Researcher: The target is the transcription regulator AsnC/Lrp ligand binding domain-containing protein: MKACVLLRCRPGTYREVVKKVESMIDVKTVFPSLGRWEVVLKIEANNIRGLANAIRRLRAIEEIEFSETLIELPGAG

The starting antibody Fv, numbered sequentially along its heavy (HC) and light (LC) chains, is: VH: EVQLVESGGSVVQPGRALRLSCAASGITFSDNYSYWVRQAPGKGLEWLGVIRDNDDRAYYADSVKGRFTISRDNSKNTLYLQMNSLRIEDTAVYYCAKPDDSDDDLDGYMVVWGQGTTVTVSS VL: QSVLTQPRSVSGSPGQSVTISCTGTSSDVRTFVDLSWYQQHPGKAPKFMIYDASKRASGVPDRFSGSKSGNTASLIISGLQAEDEADYYCSSYVPGTGWVFGGGTQLTVL

A model of the two together, with the target as the first chain:
Amino acid sequence: MKACVLLRCRPGTYREVVKKVESMIDVKTVFPSLGRWEVVLKIEANNIRGLANAIRRLRAIEEIEFSETLIELPGAG
Amino acid sequence: EVQLVESGGSVVQPGRALRLSCAASGITFSDNYSYWVRQAPGKGLEWLGVIRDNDDRAYYADSVKGRFTISRDNSKNTLYLQMNSLRIEDTAVYYCAKPDDSDDDLDGYMVVWGQGTTVTVSS
Amino acid sequence: QSVLTQPRSVSGSPGQSVTISCTGTSSDVRTFVDLSWYQQHPGKAPKFMIYDASKRASGVPDRFSGSKSGNTASLIISGLQAEDEADYYCSSYVPGTGWVFGGGTQLTVL
Repeated sequence: MKACVLLRCRPGTYREVVKKVESMIDVKTVFPSLGRWEVVLKIEANNIRGLANAIRRLRAIEEIEFSETLIELPGAG
Repeated sequence: EVQLVESGGSVVQPGRALRLSCAASGITFSDNYSYWVRQAPGKGLEWLGVIRDNDDRAYYADSVKGRFTISRDNSKNTLYLQMNSLRIEDTAVYYCAKPDDSDDDLDGYMVVWGQGTTVTVSS
Repeated sequence: QSVLTQPRSVSGSPGQSVTISCTGTSSDVRTFVDLSWYQQHPGKAPKFMIYDASKRASGVPDRFSGSKSGNTASLIISGLQAEDEADYYCSSYVPGTGWVFGGGTQLTVL
């Protein structure tokens, strides 16, 4: 089960956030970006509970001001 | 009933390598985490790293990153810790730990522990 | 240096209550994620006791309880018994670091 997570970071902190999320076991891909969202990342977990646990750990990052989670639609393609 | 048994601990010289094993029974390596933790003599617990049972990706504590590698063989229901470039400060009891897969709420916790295997690094 | 600070030792008499604290020393641990407590008797492996700050693991007596407030977590042991004499560790997930343990607290009964 996959999700795309969009992060808006406290001004001047995106590099610290990237470093933290790159080190998370469930995080597959991290893209720093310009615009409304400063960090875009992909998470993978075995089931919805695992996805929720990964998001809970992500939300412990103080420098994140706002996040949005887009869960992948299975079989879309 | 989940049980974990570590093996492979021994006395080795600095700079050598050693591989530890953790055999699991009552649980399969399918869709949860597996952890390594160590405890130096007279010291506290130190988390070393984690691997998912269905993913080759592992994450390591800074103290061992680059020297230690966690792997698994799901057909043998066994977790491994490859320790390279051993130092005197790596002397410790090494534990493996896992969640209890009977309760998804325990995912992310070190619920079941092995008895530990002792590694001594001395000249 | 652990990001989770525990007192080195606490003591109490049988029947009393004791509290073991675990304090997050950085902003990354102020909310405690996957907060858990472990008991370790000498020469034994750690035993899983409390998870999600306050939930008891299976088989743990109800005299053990946990809580958190702000950047401090507490393990409370009421009706203290001799077999409770052990080392106690808190643990939390820390983004960028992984799971970490506090330094441990030695509980002495009487």

Modeller: All structures and binding outcomes here are predictions from modelled complexes, not measurements.

Researcher: HC Arg57, in CDR-H2, hydrogen-bonds to the backbone of target Val27. How does HC p.Arg57Lys affect binding?

Modeller: It leaves predicted binding as is. Lysine finds no lasting contact, so that bond seems dispensable. The starting design remains the incumbent.

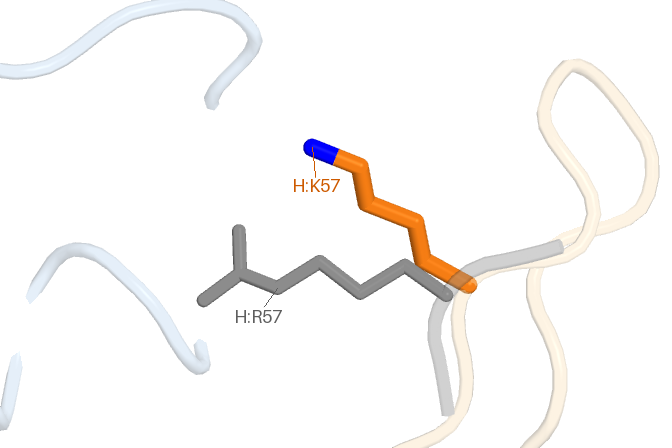
HC p.Arg57Lys, with the old binder overlaid on the new pose, old side chain gray, new orange, and no target residue (otherwise blue) near enough to draw. These views use one predicted model apiece and draw its polar contacts as dashes; the text follows the consensus of the predictions, so the two can differ.

Researcher: HC Arg52 touches target Ile25 and pairs with Asp26, while LC Tyr93, in CDR-L3, rests against target Arg57. What does HC p.Arg52Ser/LC p.Tyr93Phe do?

Modeller: It strengthens predicted binding, and both changes are kept. Serine retains the Ile25 contact without the salt bridge, and phenylalanine reaches target Ser23, Met24 and Arg57. Shedding bulk and a hydroxyl may let the surfaces settle together, but neither change can be credited alone.

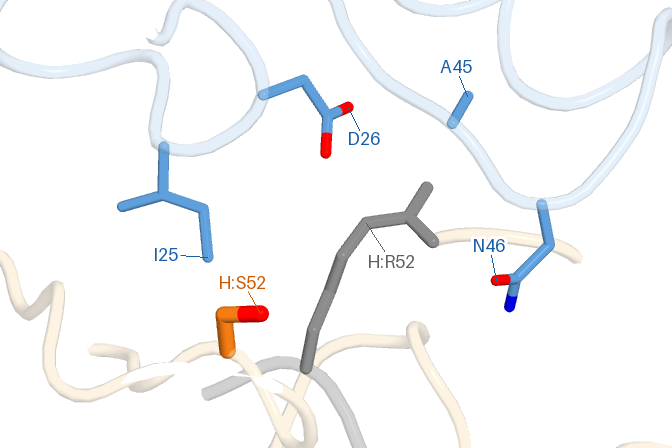
HC p.Arg52Ser beside target Ile25, Asp26, Ala45 and Asn46.

Researcher: HC Gly108, in CDR-H3, grazes target Arg57. Is HC p.Gly108His an improvement?

Modeller: No, it is predicted to be far worse, and we keep glycine. No reliable pose emerges, perhaps because the ring lacks room among its present neighbours.

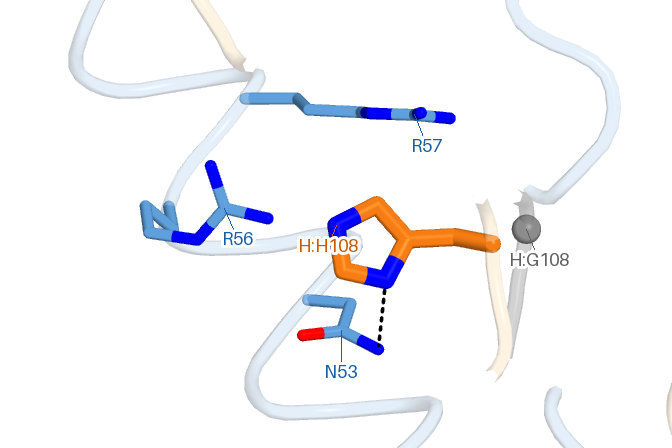
HC p.Gly108His with target Asn53, Arg56 and Arg57.

Researcher: LC Phe93 lies against target Ser23, Met24 and Arg57. How does LC p.Phe93Ser alter binding?

Modeller: It erodes predicted binding severely, leaving no dependable pose. Serine probably cannot fill the space that an aromatic ring occupies. Phenylalanine stays.

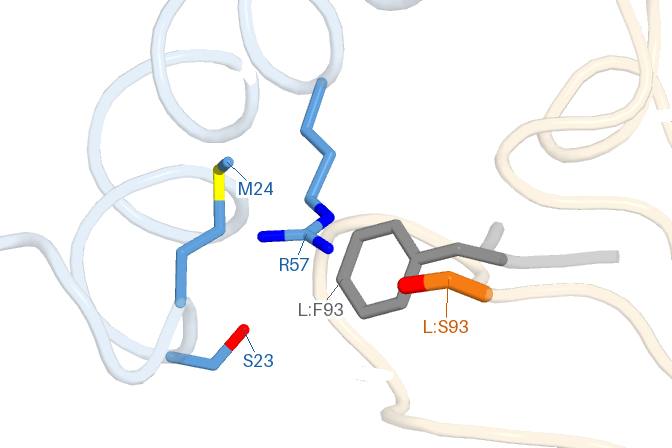
LC p.Phe93Ser with target Ser23, Met24 and Arg57.

Researcher: LC Ser27, in CDR-L1, hydrogen-bonds to target Glu62. What does LC p.Ser27His do?

Modeller: Nothing notable; predicted binding holds steady, so the incumbent stands. Histidine only brushes Glu62, suggesting that the bond contributes little.

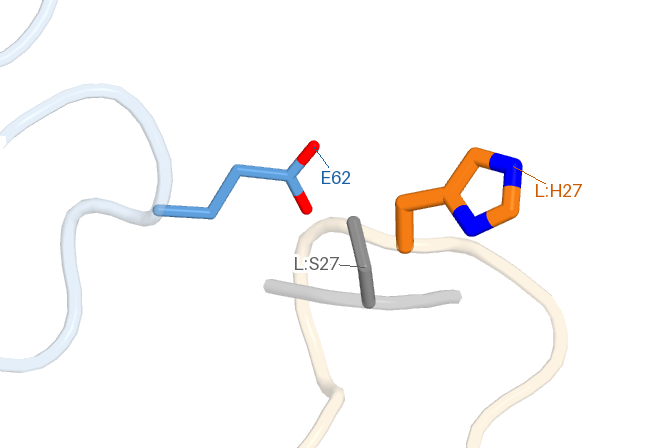
LC p.Ser27His near target Glu62.

Researcher: HC Tyr33, in CDR-H1, contacts the target loop at Ile25 and Asp26, hydrogen-bonding to the latter. Does HC p.Tyr33Lys improve on the incumbent?

Modeller: Yes, it is a predicted improvement and carries forward. Lysine still touches Ile25 and forms a salt bridge with Asp26, plausibly replacing the pairing once supplied by HC Arg52. HC Ser52 and HC Asp107 gain hydrogen bonds to target Lys28 and Asn53, respectively, although CDR-L3 loses some contacts.

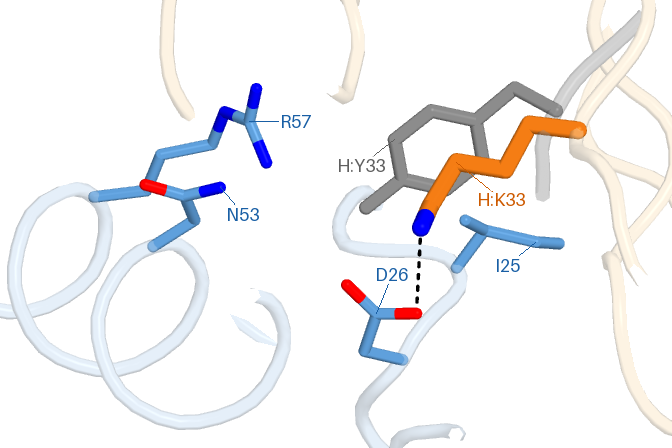
HC p.Tyr33Lys among target Ile25, Asp26, Asn53 and Arg57.

Researcher: HC Asp105, in CDR-H3, forms a salt bridge with target Arg49. What is the effect of HC p.Asp105Leu?

Modeller: Predicted binding is unchanged, and aspartate stays. Leucine leans against Arg49, so nonpolar contact may make up for the lost charge pair.

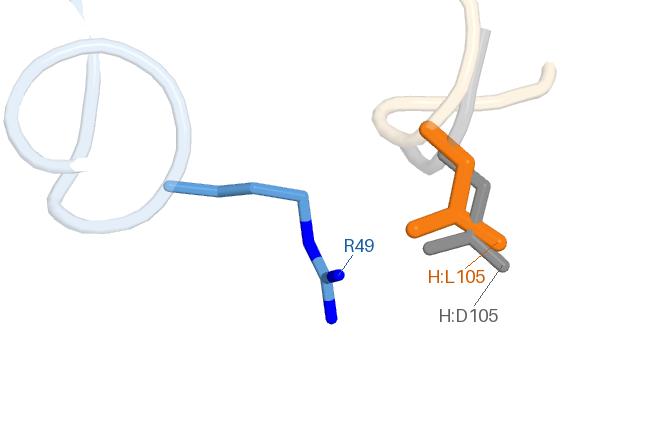
HC p.Asp105Leu beside target Arg49.

Researcher: HC Arg57 bonds to the backbone of target Val27 and Lys28, lying close to that lysine's like charge. HC Tyr59 covers target Glu22 and Ser23. What does HC p.Arg57Leu/p.Tyr59Arg do?

Modeller: It weakens predicted binding and is dropped. Leucine touches target Ile25 and Lys28, while the new arginine bonds to the Glu22 backbone and meets Ser23 and Ile25. These may not repay the lost ring and backbone bonds, though the two effects cannot be separated.

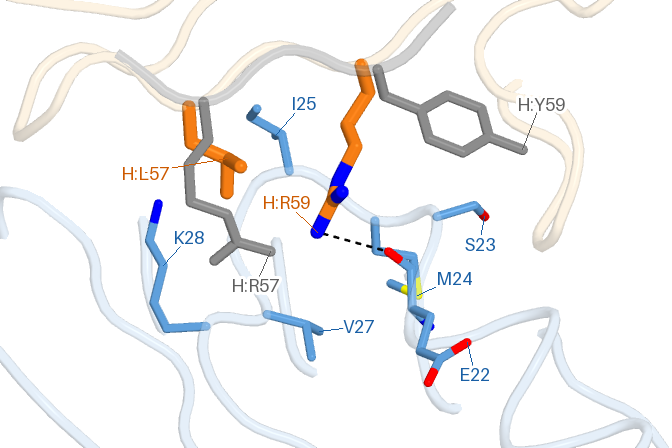
HC p.Arg57Leu/p.Tyr59Arg with target Glu22, Ser23, Ile25, Val27 and Lys28.

Researcher: HC Asp53 hydrogen-bonds to target Asn46 but sits near the like-charged Asp26, and HC Asp107 bonds to target Asn53. Is HC p.Asp53Gln/p.Asp107Gln an improvement?

Modeller: No, it is predicted to be on par, so neither is kept. HC Gln53 retains the Asn46 bond without the repulsion, while HC Gln107 trades its bond for contact with target Gly50. Gains and losses may cancel.

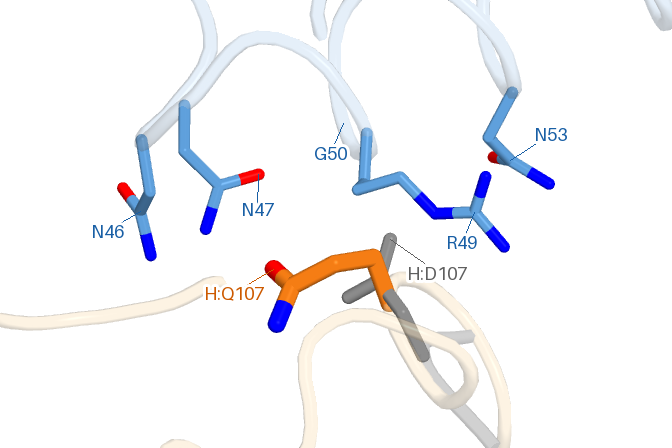
HC p.Asp107Gln near target Asn46, Asn47, Arg49, Gly50 and Asn53.

Researcher: HC Gly108 still only skims target Arg57. How does HC p.Gly108His affect binding in the current incumbent?

Modeller: It boosts predicted binding and is adopted. Histidine nestles against the target helix at Asn53 and Arg57, and HC Asp104 gains hydrogen bonds to target Asn47 and Asn53. The only difference from the earlier attempt is HC p.Tyr33Lys, so replacing the bulky tyrosine may have made room for this ring.

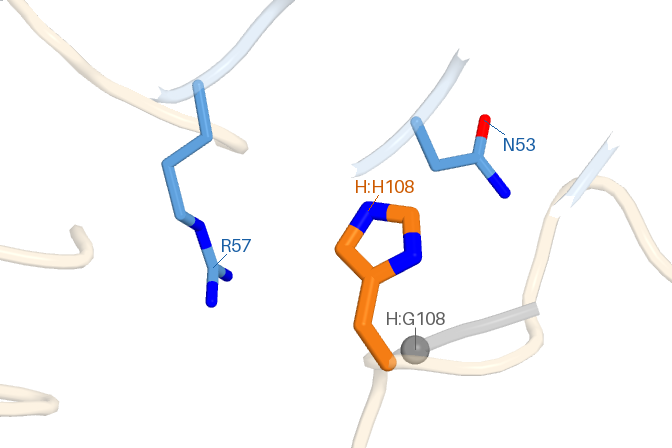
HC p.Gly108His with target Asn53 and Arg57.

Researcher: HC Asp105 now lies along target Arg49 as well as pairing with it, and LC Arg30 hardly reaches target Glu62. What does HC p.Asp105Leu/LC p.Arg30Asn do?

Modeller: Predicted binding holds steady, and the incumbent stays. Leucine again rests on Arg49, and asparagine has no stable partner. Neither original charge appears essential.

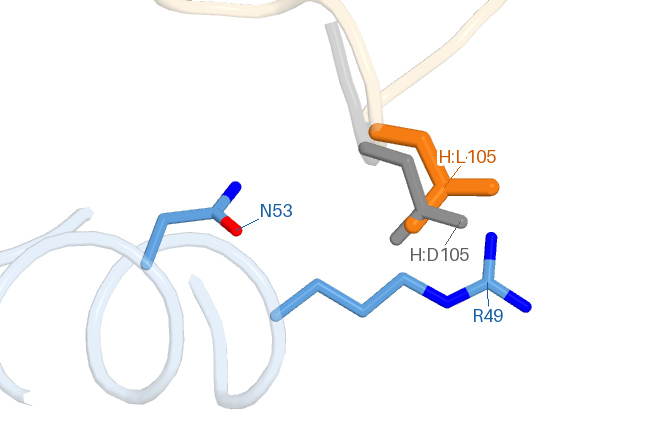
HC p.Asp105Leu near target Arg49 and Asn53.

Researcher: HC Val50 touches target Ile25, and HC Tyr59 rests on target Glu22 and Ser23. Is HC p.Val50Tyr/p.Tyr59Asp better than the incumbent?

Modeller: No, it is predicted to be a large setback, and we discard it. The new tyrosine meets Ile25, but HC Ser52 loses that contact, and the aspartate holds nothing. Crowding at Ile25, loss of the original ring, or an acid near Glu22 could each contribute.

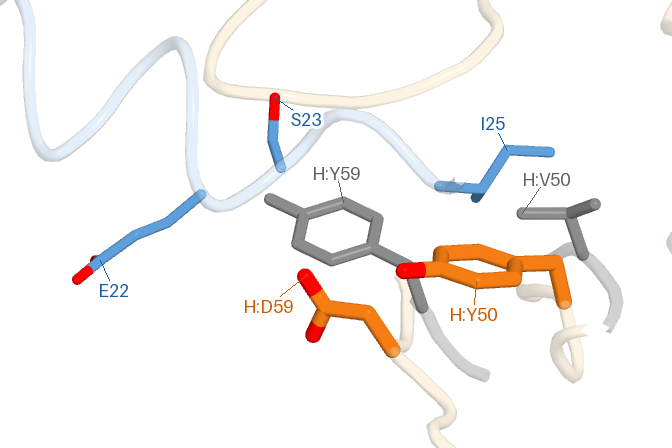
HC p.Val50Tyr/p.Tyr59Asp with target Glu22, Ser23 and Ile25.

Researcher: LC Asp28 has no lasting target contact, and LC Arg30 just brushes target Glu62. How does LC p.Asp28Asn/p.Arg30Asn alter binding?

Modeller: It leaves predicted binding where it is, and neither is kept. Neither asparagine engages the target, suggesting that this part of CDR-L1 is peripheral.

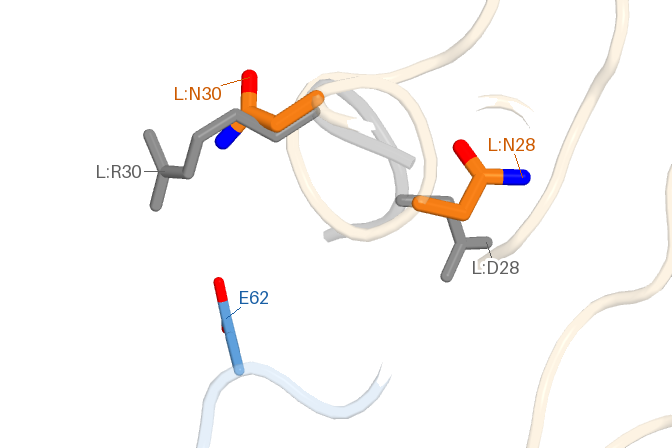
LC p.Asp28Asn/p.Arg30Asn with target Glu62.

Researcher: LC Phe32, like LC Asp28, makes no steady contact with the target. What does LC p.Asp28Asn/p.Phe32Leu do?

Modeller: Nothing notable in the prediction, so the incumbent holds. Leucine stays unengaged, while asparagine hydrogen-bonds to target Lys20. An exposed bond may gain little, since water competes for both partners.

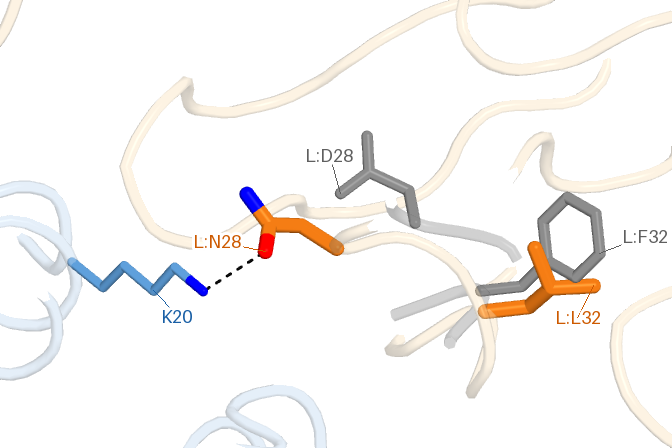
LC p.Asp28Asn/p.Phe32Leu with target Lys20.

Researcher: HC His108 sits against target Asn53 and Arg57. Is HC p.His108Asp an improvement?

Modeller: No, it is predicted to be worse, and histidine stays. Aspartate forms a salt bridge with target Arg57 but approaches the negative Asp26. It also loses contact with target Asn53, as do the hydrogen bonds from HC Asp104 and HC Asp107. Repulsion and poorer fit probably outweigh the new charge pair.

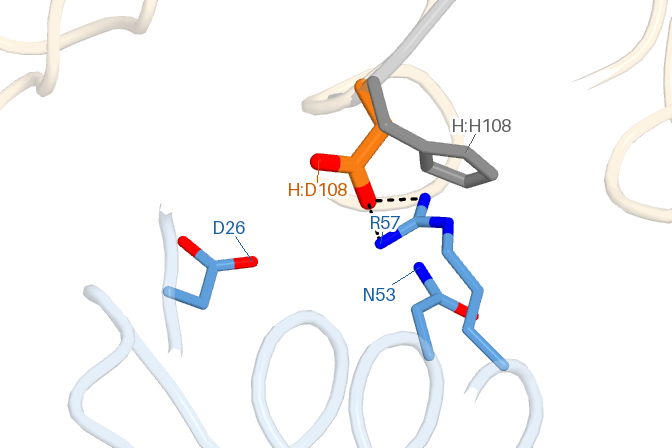
HC p.His108Asp among target Asp26, Asn53 and Arg57.

Researcher: Which design is best overall?

Modeller: The one carrying HC p.Tyr33Lys/p.Arg52Ser/p.Gly108His and LC p.Tyr93Phe. It has a confidently modelled interface and is predicted to bind far better than the start.

Its sequence is: VH: EVQLVESGGSVVQPGRALRLSCAASGITFSDNKSYWVRQAPGKGLEWLGVISDNDDRAYYADSVKGRFTISRDNSKNTLYLQMNSLRIEDTAVYYCAKPDDSDDDLDHYMVVWGQGTTVTVSS VL: QSVLTQPRSVSGSPGQSVTISCTGTSSDVRTFVDLSWYQQHPGKAPKFMIYDASKRASGVPDRFSGSKSGNTASLIISGLQAEDEADYYCSSFVPGTGWVFGGGTQLTVL

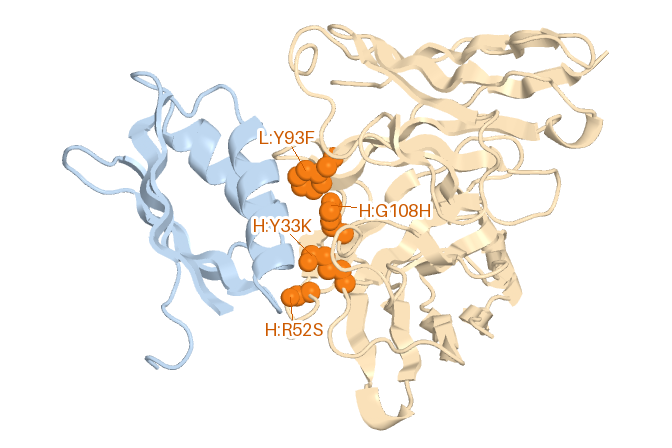
The final complex, with the target pale blue, the binder pale orange and the changed side chains as orange spheres.

Researcher: What does this target want from a binder?

Modeller: The predictions favor a close fit to two neighbouring surfaces. At the target's Ile25–Asp26 loop, they favor lysine at HC 33 for both packing and charge pairing, with compact HC Val50 and HC Ser52 alongside. HC Tyr59 covers the adjoining helix and seems worth keeping, although it is never changed alone.

Around target Arg57, they favor rings: phenylalanine at LC 93, which also reaches target Met24, and histidine at HC 108, which also meets target Asn53 and helps only once HC 33 is lysine. Salt bridges from LC Asp34 to target Arg57 and HC Asp55 to target Lys28 persist, but their importance is untested. HC 105 accepts aspartate or leucine, and the CDR-L1 changes tried make little difference.

The predictions argue against shrinking LC 93 to serine, combining HC His108 with HC Tyr33, and putting an acid at HC 108, where pairing with target Arg57 also means approaching target Asp26.